Target, the type-F conjugative transfer system pilin assembly protein TrbC from an unclassified Helicobacter: MKFLYVTLLLLGLHQGLLAQDIVDPKVAKSLLTPRQFEVYQESLELLKQSQEKSLTIFYLTTSELDLGAKRFNASIYKLKQKGERIEGKIILRGFPKDILGFLQAIYDKNTPGAIKIHPPIFRAFNVKRVPAYVLAYCPVGRNFAFSDCDNKFLASGDVTLSDFFSRVGDFDKSYKKYYFELIEPK

Starting design, a 67-residue minibinder: MSDDIRELVAIVRYKDGRITYYPLGEVDDDPDQLERARRATDRFASMFNGRRWRDVESIEFVFEDLL

Predicted starting complex, target first:
């Protein structure tokens, strides 16, 4: 929290930090010093960013498909390196036999070594075969429920992430760019 | 000791939105440390593997880098 807090704390403590989204920035500019207004604007931008949703790909799999999961992580990293706001999450129906072994098999210093056990996603889409992909727009980070995600879409099949985006791109051309980025040699 | 030291953490998200963190130990290339982390992970999983997930939405296992 920044130095603007004398004025914002008085208003914010009464109404909470989200009340800052209601305060007219033009009014705030007229009441605050230039430095206080800068901190106010930074605080609003951070709050807005924390509420933004990002394209999120859930890779529904089993621990026996560790090579596919590692390849998925590498593909998400490649898209991020090309400037895309995209998240990838590896999802299992239940505990694998060897949790640590699976994490180590998919780990790379450039990608997160993470897996999530999340039965509700499998039930929501009646997923019977893996691997499967769910495309959604979710809050960034770990602190959200699947119900907080929008525009959920399922595609199943033993396909790569680039094949997934090629197929989704046939229905919505805006996704075809991810296919082309993934098939580039670098 | 290996160059990469990572902390294994389990993150439990409950259906009501609560989040609980369970540190499971440091993981590197040392076989003894790896085995200790494996045992801790297995103990953690047994707490939930034989239990109903009535209040739990998800459990995430993640490596976090140490400073």
């Amino acid at each position: 929290m920044k130095f603007l807090y004398v004025t914002l704390l008085l208003l914010g403590l009464h109404q909470g930090l989200l009340a800052q989204d209601i305060v007219d920035p033009k009014v705030a500019k007229s009441l605050l010093t230039p430095r206080q207004f800068e901190v106010y604007q930074e605080s609003l931008e951070l709050l807005k960013q924390s509420q933004e949703k990002s394209l999120t790909i859930f890779y529904l799999t089993t621990s026996e498909l560790d090579l596919g999961a590692k390849r998925f992580n590498a593909s998400i990293y490649k898209l991020k390196q090309k400037g895309e706001r995209i998240e990838g999450k590896i999802i299992l129906r239940g505990f694998p036999k060897d949790i640590l072994g699976f994490l180590q098999a998919i780990y790379d210093k450039n990608t997160p070594g993470a897996i999530k056990i999340h039965p509700p996603i499998f039930r929501a889409f009646n997923v019977k075969r893996v691997p499967a992909y769910v495309l959604a727009y979710c809050p960034v980070g770990r602190n959200f429920a699947f119900s907080d995600c929008d525009n959920k879409f399922l595609a199943s099949g033993d396909v790569t992430l680039s094949d997934f985006f090629s197929r989704v791109g046939d229905f919505d051309k805006s996704y075809k760019k991810y296919y082309f980025e993934l098939i580039e040699p670098k | 000791m290996s160059d990469d030291i990572r902390e294994l953490v389990a993150i439990v998200r409950y259906k009501d939105g609560r989040i609980t963190y369970y540190p499971l130990g440091e993981v590197d290339d040392d076989p003894d440390q790896l085995e200790r982390a494996r045992r801790a992970t297995d103990r953690f999983a047994s707490m939930f593997n034989g239990r109903r997930w009535r209040d739990v939405e998800s459990i995430e296992f993640v490596f976090e880098d140490l400073l």

The site centred on target strand G113 to I117, which paired with the binder's third strand through backbone hydrogen bonds. Beside it lay a hydrophobic surface formed by target F95, I99, L100, L103 and Y107, along with polar groups from D98, Q104, K116, H118, R142 and N143. Throughout, residues numbered up to 67 are the binder's, and those from 95 upward are the target's. All structures and outcomes here were computed, not measured.

The D4->H variant was predicted to bind about as strongly as the start. In a binder loop, D4 had only grazed target Y107, and histidine found no lasting contact, so there was apparently little to lose. The mutation was not kept.

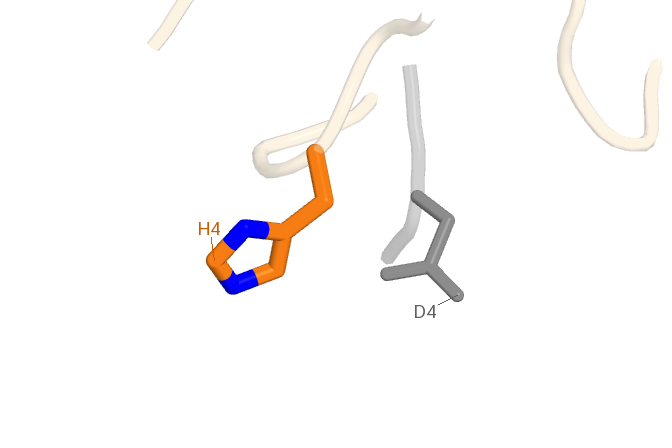
D4->H, with the old side chain gray and the new one orange; target residues, blue in close-ups, are too distant to be drawn here. These views use one predicted model apiece and draw its polar contacts as dashes; a bond that most other predictions lack is treated as absent in the text.

The predicted effect of R13->M/I59->R/F61->Y was a large drop in target engagement. On strand 1, methionine still lay against target N143, F144 and A145 but lacked arginine's hydrogen bonds to N143 and the F144 backbone. On strand 3, R59 and Y61 preserved the backbone pairing, but R59 put a charge against target F95, which lost contact with binder F48 and W53. Both the missing bonds and the disturbed aromatic cluster were plausible causes. The start was retained.

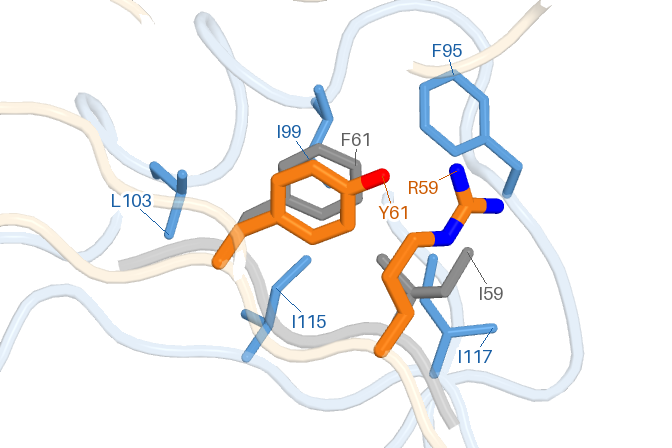
F61->Y and I59->R with target F95, I99, L103, I115 and I117.

What F61->Y alone did to modelled binding was leave it about as it was. Tyrosine kept target I99, I117 and the backbone bond to I115, but no longer packed against F95 or I115. Elsewhere, binder L8 reached L103 while L34 left L100 and Q104. Tyrosine by itself therefore could not account for the previous drop. It was not carried forward.

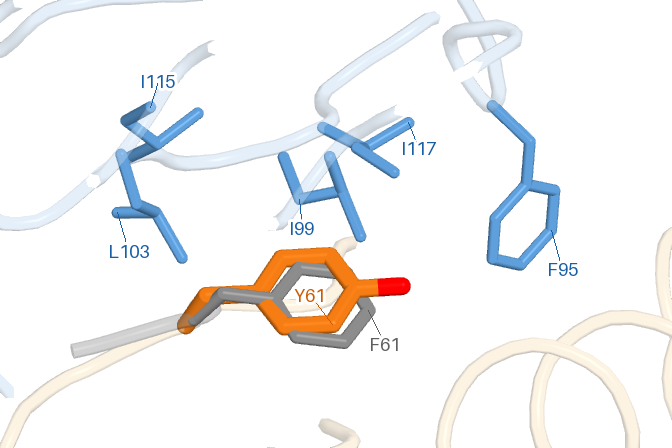
F61->Y among target F95, I99, L103, I115 and I117.

Swapping in R13->K/E60->Q/F61->W gave a far weaker predicted binder, which was discarded. The complex could not be modelled reliably, so there were no new contacts to interpret. Glutamine could not have reproduced the salt bridge from E60 to target R142, and tryptophan may have been too bulky for the space among F95, I99 and I117, but the cause remained uncertain.

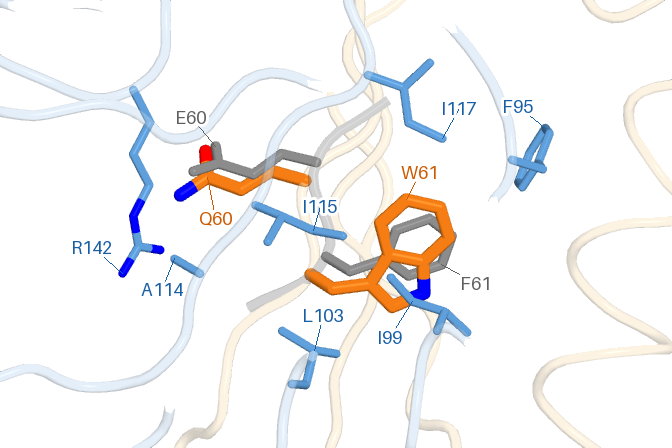
F61->W and E60->Q with target residues including F95, I99, I117 and R142.

Bearing F63->Y, the binder was predicted to hold the target more strongly. On strand 3, phenylalanine had touched target L100, L103, Q104 and Y107 and made a backbone bond to G113. Tyrosine kept only Y107, while binder F61 gained L103 and V62 gained R142. A hydroxyl could suit this partly polar edge of the hydrophobic surface, although the contacts did not clearly explain the gain. This became the best design so far and the basis for the next mutations.

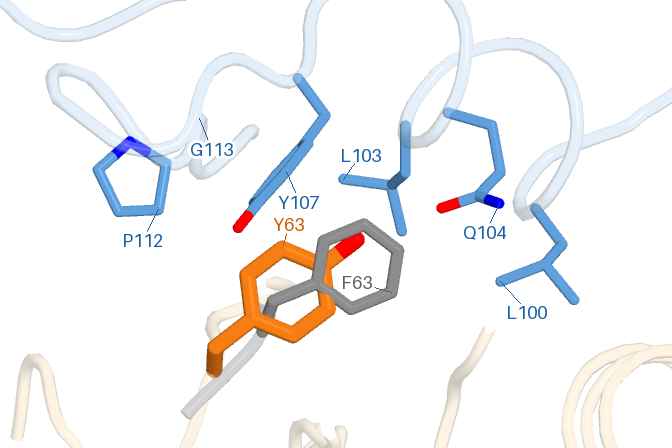
F63->Y beside target L100, L103, Q104, Y107, P112 and G113.

The computed interface for F61->L was likely on a par with that of the best design so far. Leucine retained target F95, L103 and I115, including the backbone bond, and lost I99, while binder F44 reached F95. An aliphatic side chain seemed able to stand in for the ring, but without a gain F61 stayed.

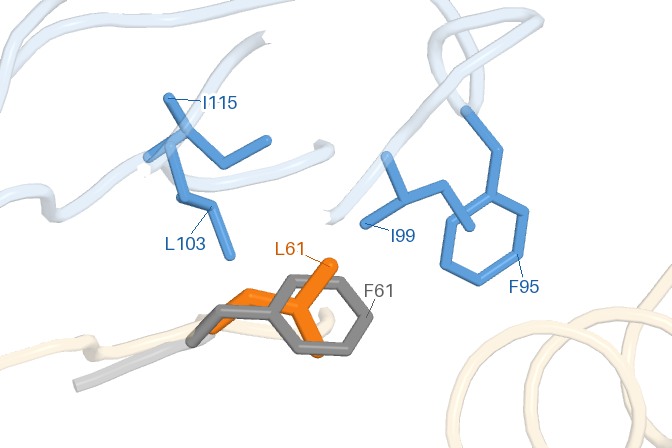
F61->L against target F95, I99, L103 and I115.

The R6->W/E57->W/Y63->F variant was predicted to bind less strongly and was dropped. On strand 1, W6 exchanged arginine's hydrogen bond to target Q104 for one to Y107. On strand 3, W57 lost glutamate's bond to the F146 backbone and bonded to H118 through its own backbone. The salt bridge from binder E60 to R142 also vanished. Undoing the favorable tyrosine at 63 likely contributed, though the tryptophans may have too.

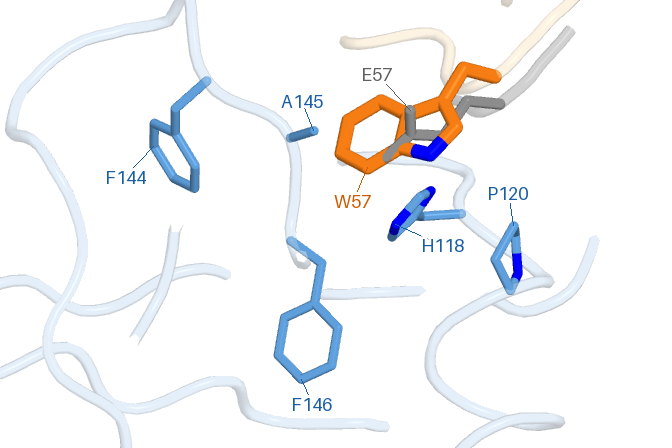
E57->W near target H118, P120, F144, A145 and F146.

With R6->L/L8->Q/I19->L, predicted engagement fell below that of the best design so far. L6 still touched target Y107 but could not hydrogen-bond to Q104. Nearby, Q8 set a polar amide against L103 where leucine had been, while L19 on strand 2 kept the contact with N143. The two strand 1 changes looked the likelier causes, but neither was isolated. None was kept.

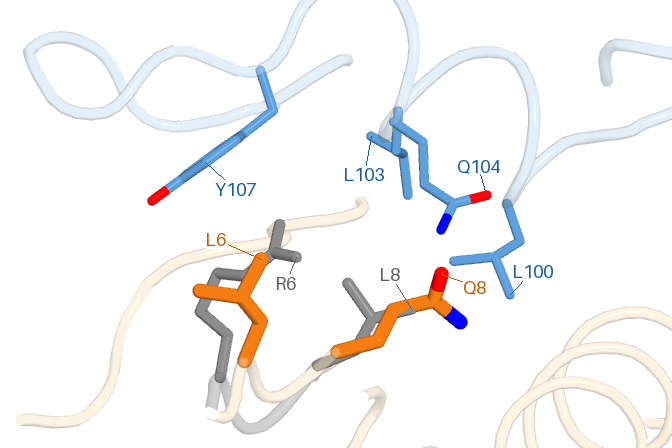
L8->Q and R6->L facing target L100, L103, Q104 and Y107.

L66->R left expected binding essentially unchanged. This loop leucine had rested on target P112 and made a backbone hydrogen bond to R142, whereas arginine held no consistent contact. Those interactions near the binder's end appeared dispensable. L66 remained.

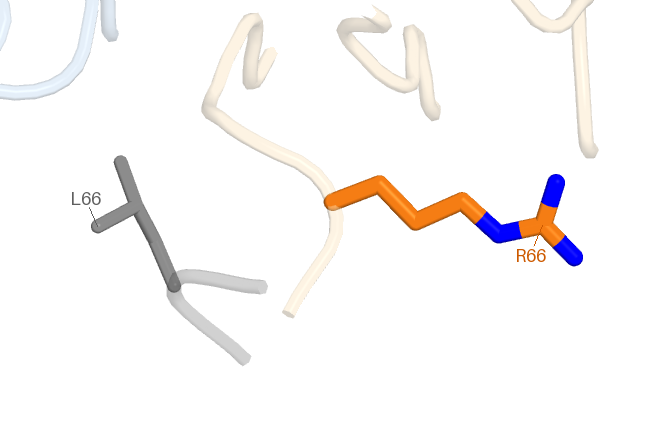
L66->R, with no target residue near enough to be drawn.

Introducing E60->N produced a weaker binder in the prediction. Asparagine stayed against target K116 but lost both the packing and the salt bridge with R142. As a lone mutation, it suggested that glutamate's charge, reach or both mattered beside these two basic residues. E60 was retained.

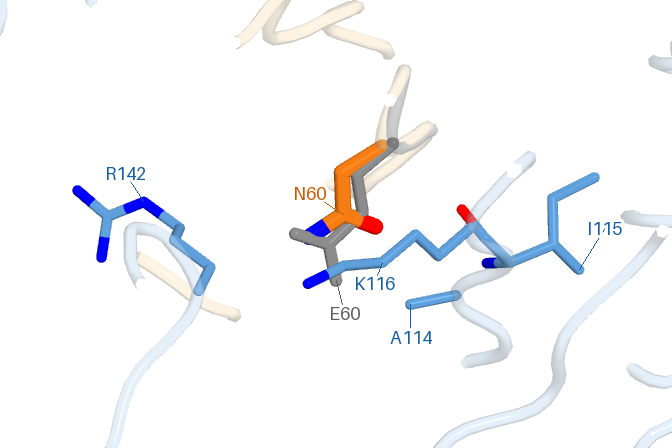
E60->N with target A114, I115, K116 and R142.

Carrying Y21->R, the binder held the target with much the same modelled strength. The strand 2 tyrosine had merely brushed target N143, and arginine found no stable partner. Binder V62 also lost R142 at no evident cost. Position 21 seemed peripheral, and the mutation was set aside.

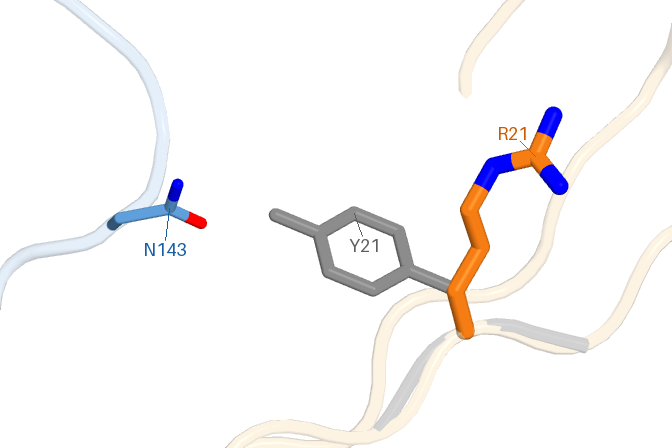
Y21->R near target N143.

The predicted interface for A37->K/R38->E/E57->D was far worse than that of the best design so far. In the binder helix, position 37 stayed marginal to target L100, but E38 replaced a salt bridge to D98 with a nearby like charge, and T41 lost I99. The shorter D57 made neither of glutamate's hydrogen bonds, to H118 and the F146 backbone. Repulsion and lost reach could both have contributed. The set was rejected.

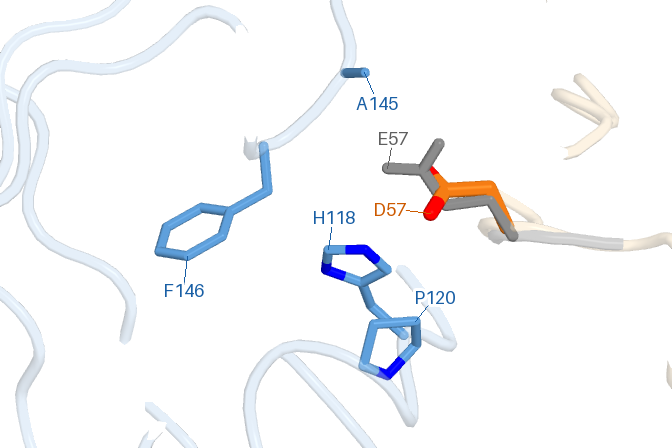
E57->D beside target H118, P120, A145 and F146.

The I19->P/I59->V/E60->Q variant was predicted to bind more weakly and was not adopted. P19 still touched target N143, and V59 kept F95 and the backbone bond to I117. Q60 lost R142 as asparagine had, despite matching glutamate's length, which pointed toward charge. However, proline could also have strained strand 2, and valine offered less hydrophobic bulk.

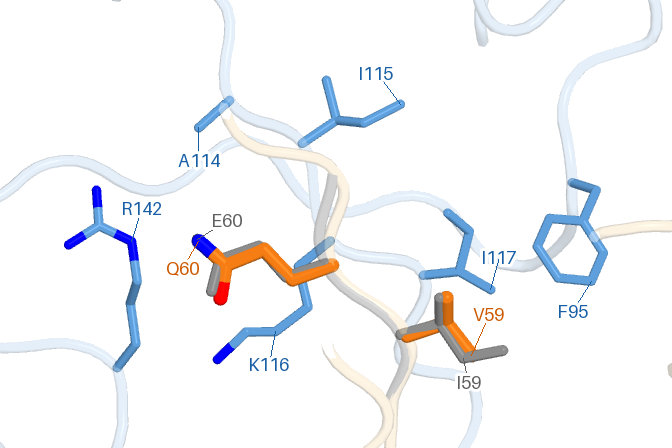
I59->V and E60->Q with target residues including F95, K116, I117 and R142.

The computed effect of L34->V/R52->G/V62->L was improved target engagement. On strand 3, the longer L62 traded target A114 for P112 while keeping R142. In the helix, the smaller V34 largely withdrew from L100 and Q104, and binder Y63 gained a hydrogen bond to Q104, perhaps because room had opened. Loop position 52 had no lasting target contact before or after. No single mutation could be credited, and all three were carried forward in the new best design so far.

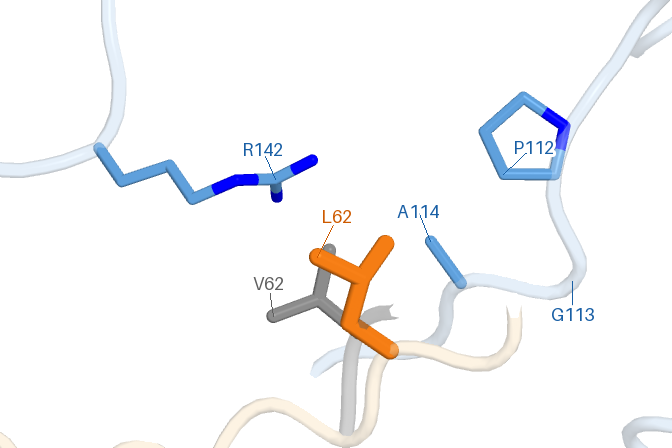
V62->L alongside target P112, G113, A114 and R142.

What L8->E/R13->P/R38->A did to predicted binding was weaken it. Proline gave up arginine's hold on target F144 and A145, alanine removed the salt bridge to D98, and E8 placed a charge against hydrophobic L103. The binder shifted, and new bonds from its S58 and E60 to K116 evidently did not compensate. These mutations were discarded.

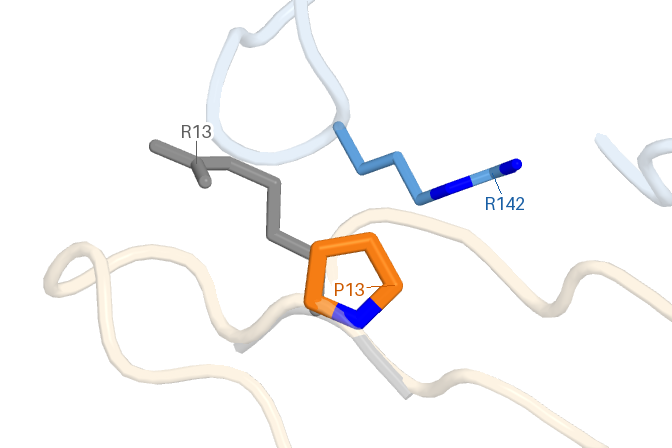
R13->P with target R142.

For E64->A, the modelled interface was about equal to that of the best design so far. Late in strand 3, glutamate had leaned on target P112 without a charged partner, and alanine scarcely reached it. That contact seemed to matter little, and E64 stayed.

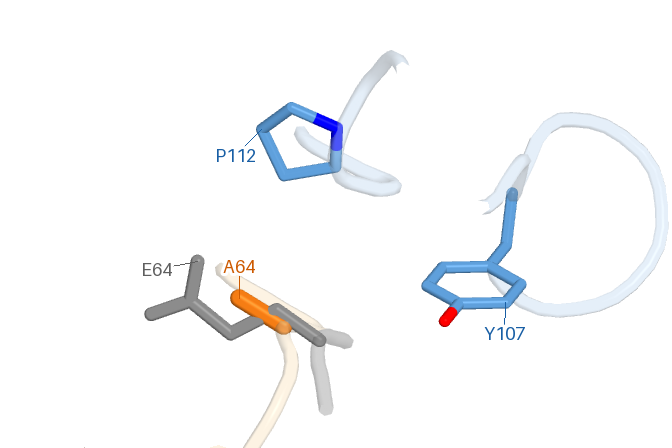
E64->A near target Y107 and P112.

The best design overall carried L34->V/R52->G/V62->L/F63->Y and was predicted to bind better than the start, with a confidently modelled interface: MSDDIRELVAIVRYKDGRITYYPLGEVDDDPDQVERARRATDRFASMFNGRGWRDVESIEFLYEDLL

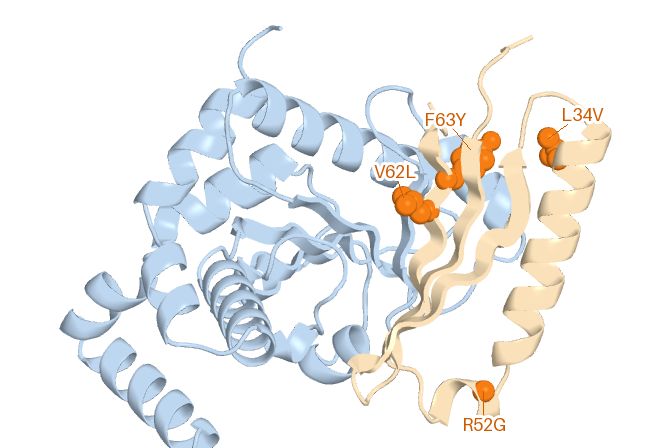
The whole final complex, with the target pale blue, the binder pale orange and the side chains that differ from the start as orange spheres.

The predictions favored a binder strand whose backbone at 59, 61 and 63 paired with target I117, I115 and G113. Hydrophobic side chains at 59 and 61 covered target F95 together with binder A45, F48 and W53, and position 61 accepted phenylalanine, leucine or tyrosine. At 63, tyrosine was preferred to phenylalanine, and in the final model it lay against L100, L103 and Y107 while bonding to Q104. Leucine at 62 was favored in company with V34 and G52.

Around that core, the predictions favored glutamate at 60 facing target R142. On the less direct evidence of combined mutations, they also favored arginine at 38 for D98, glutamate at 57 for H118 and the F146 backbone, and arginine at 13 for the F144 backbone. Positions 4, 21, 64 and 66 tolerated the changes tried. The designs predicted to be weaker argued against neutralizing 60 and, more tentatively, against an acid beside D98, charged or polar groups at 8 and 59, shortening 57, tryptophan at 57 or 61, and proline within the binder's strands.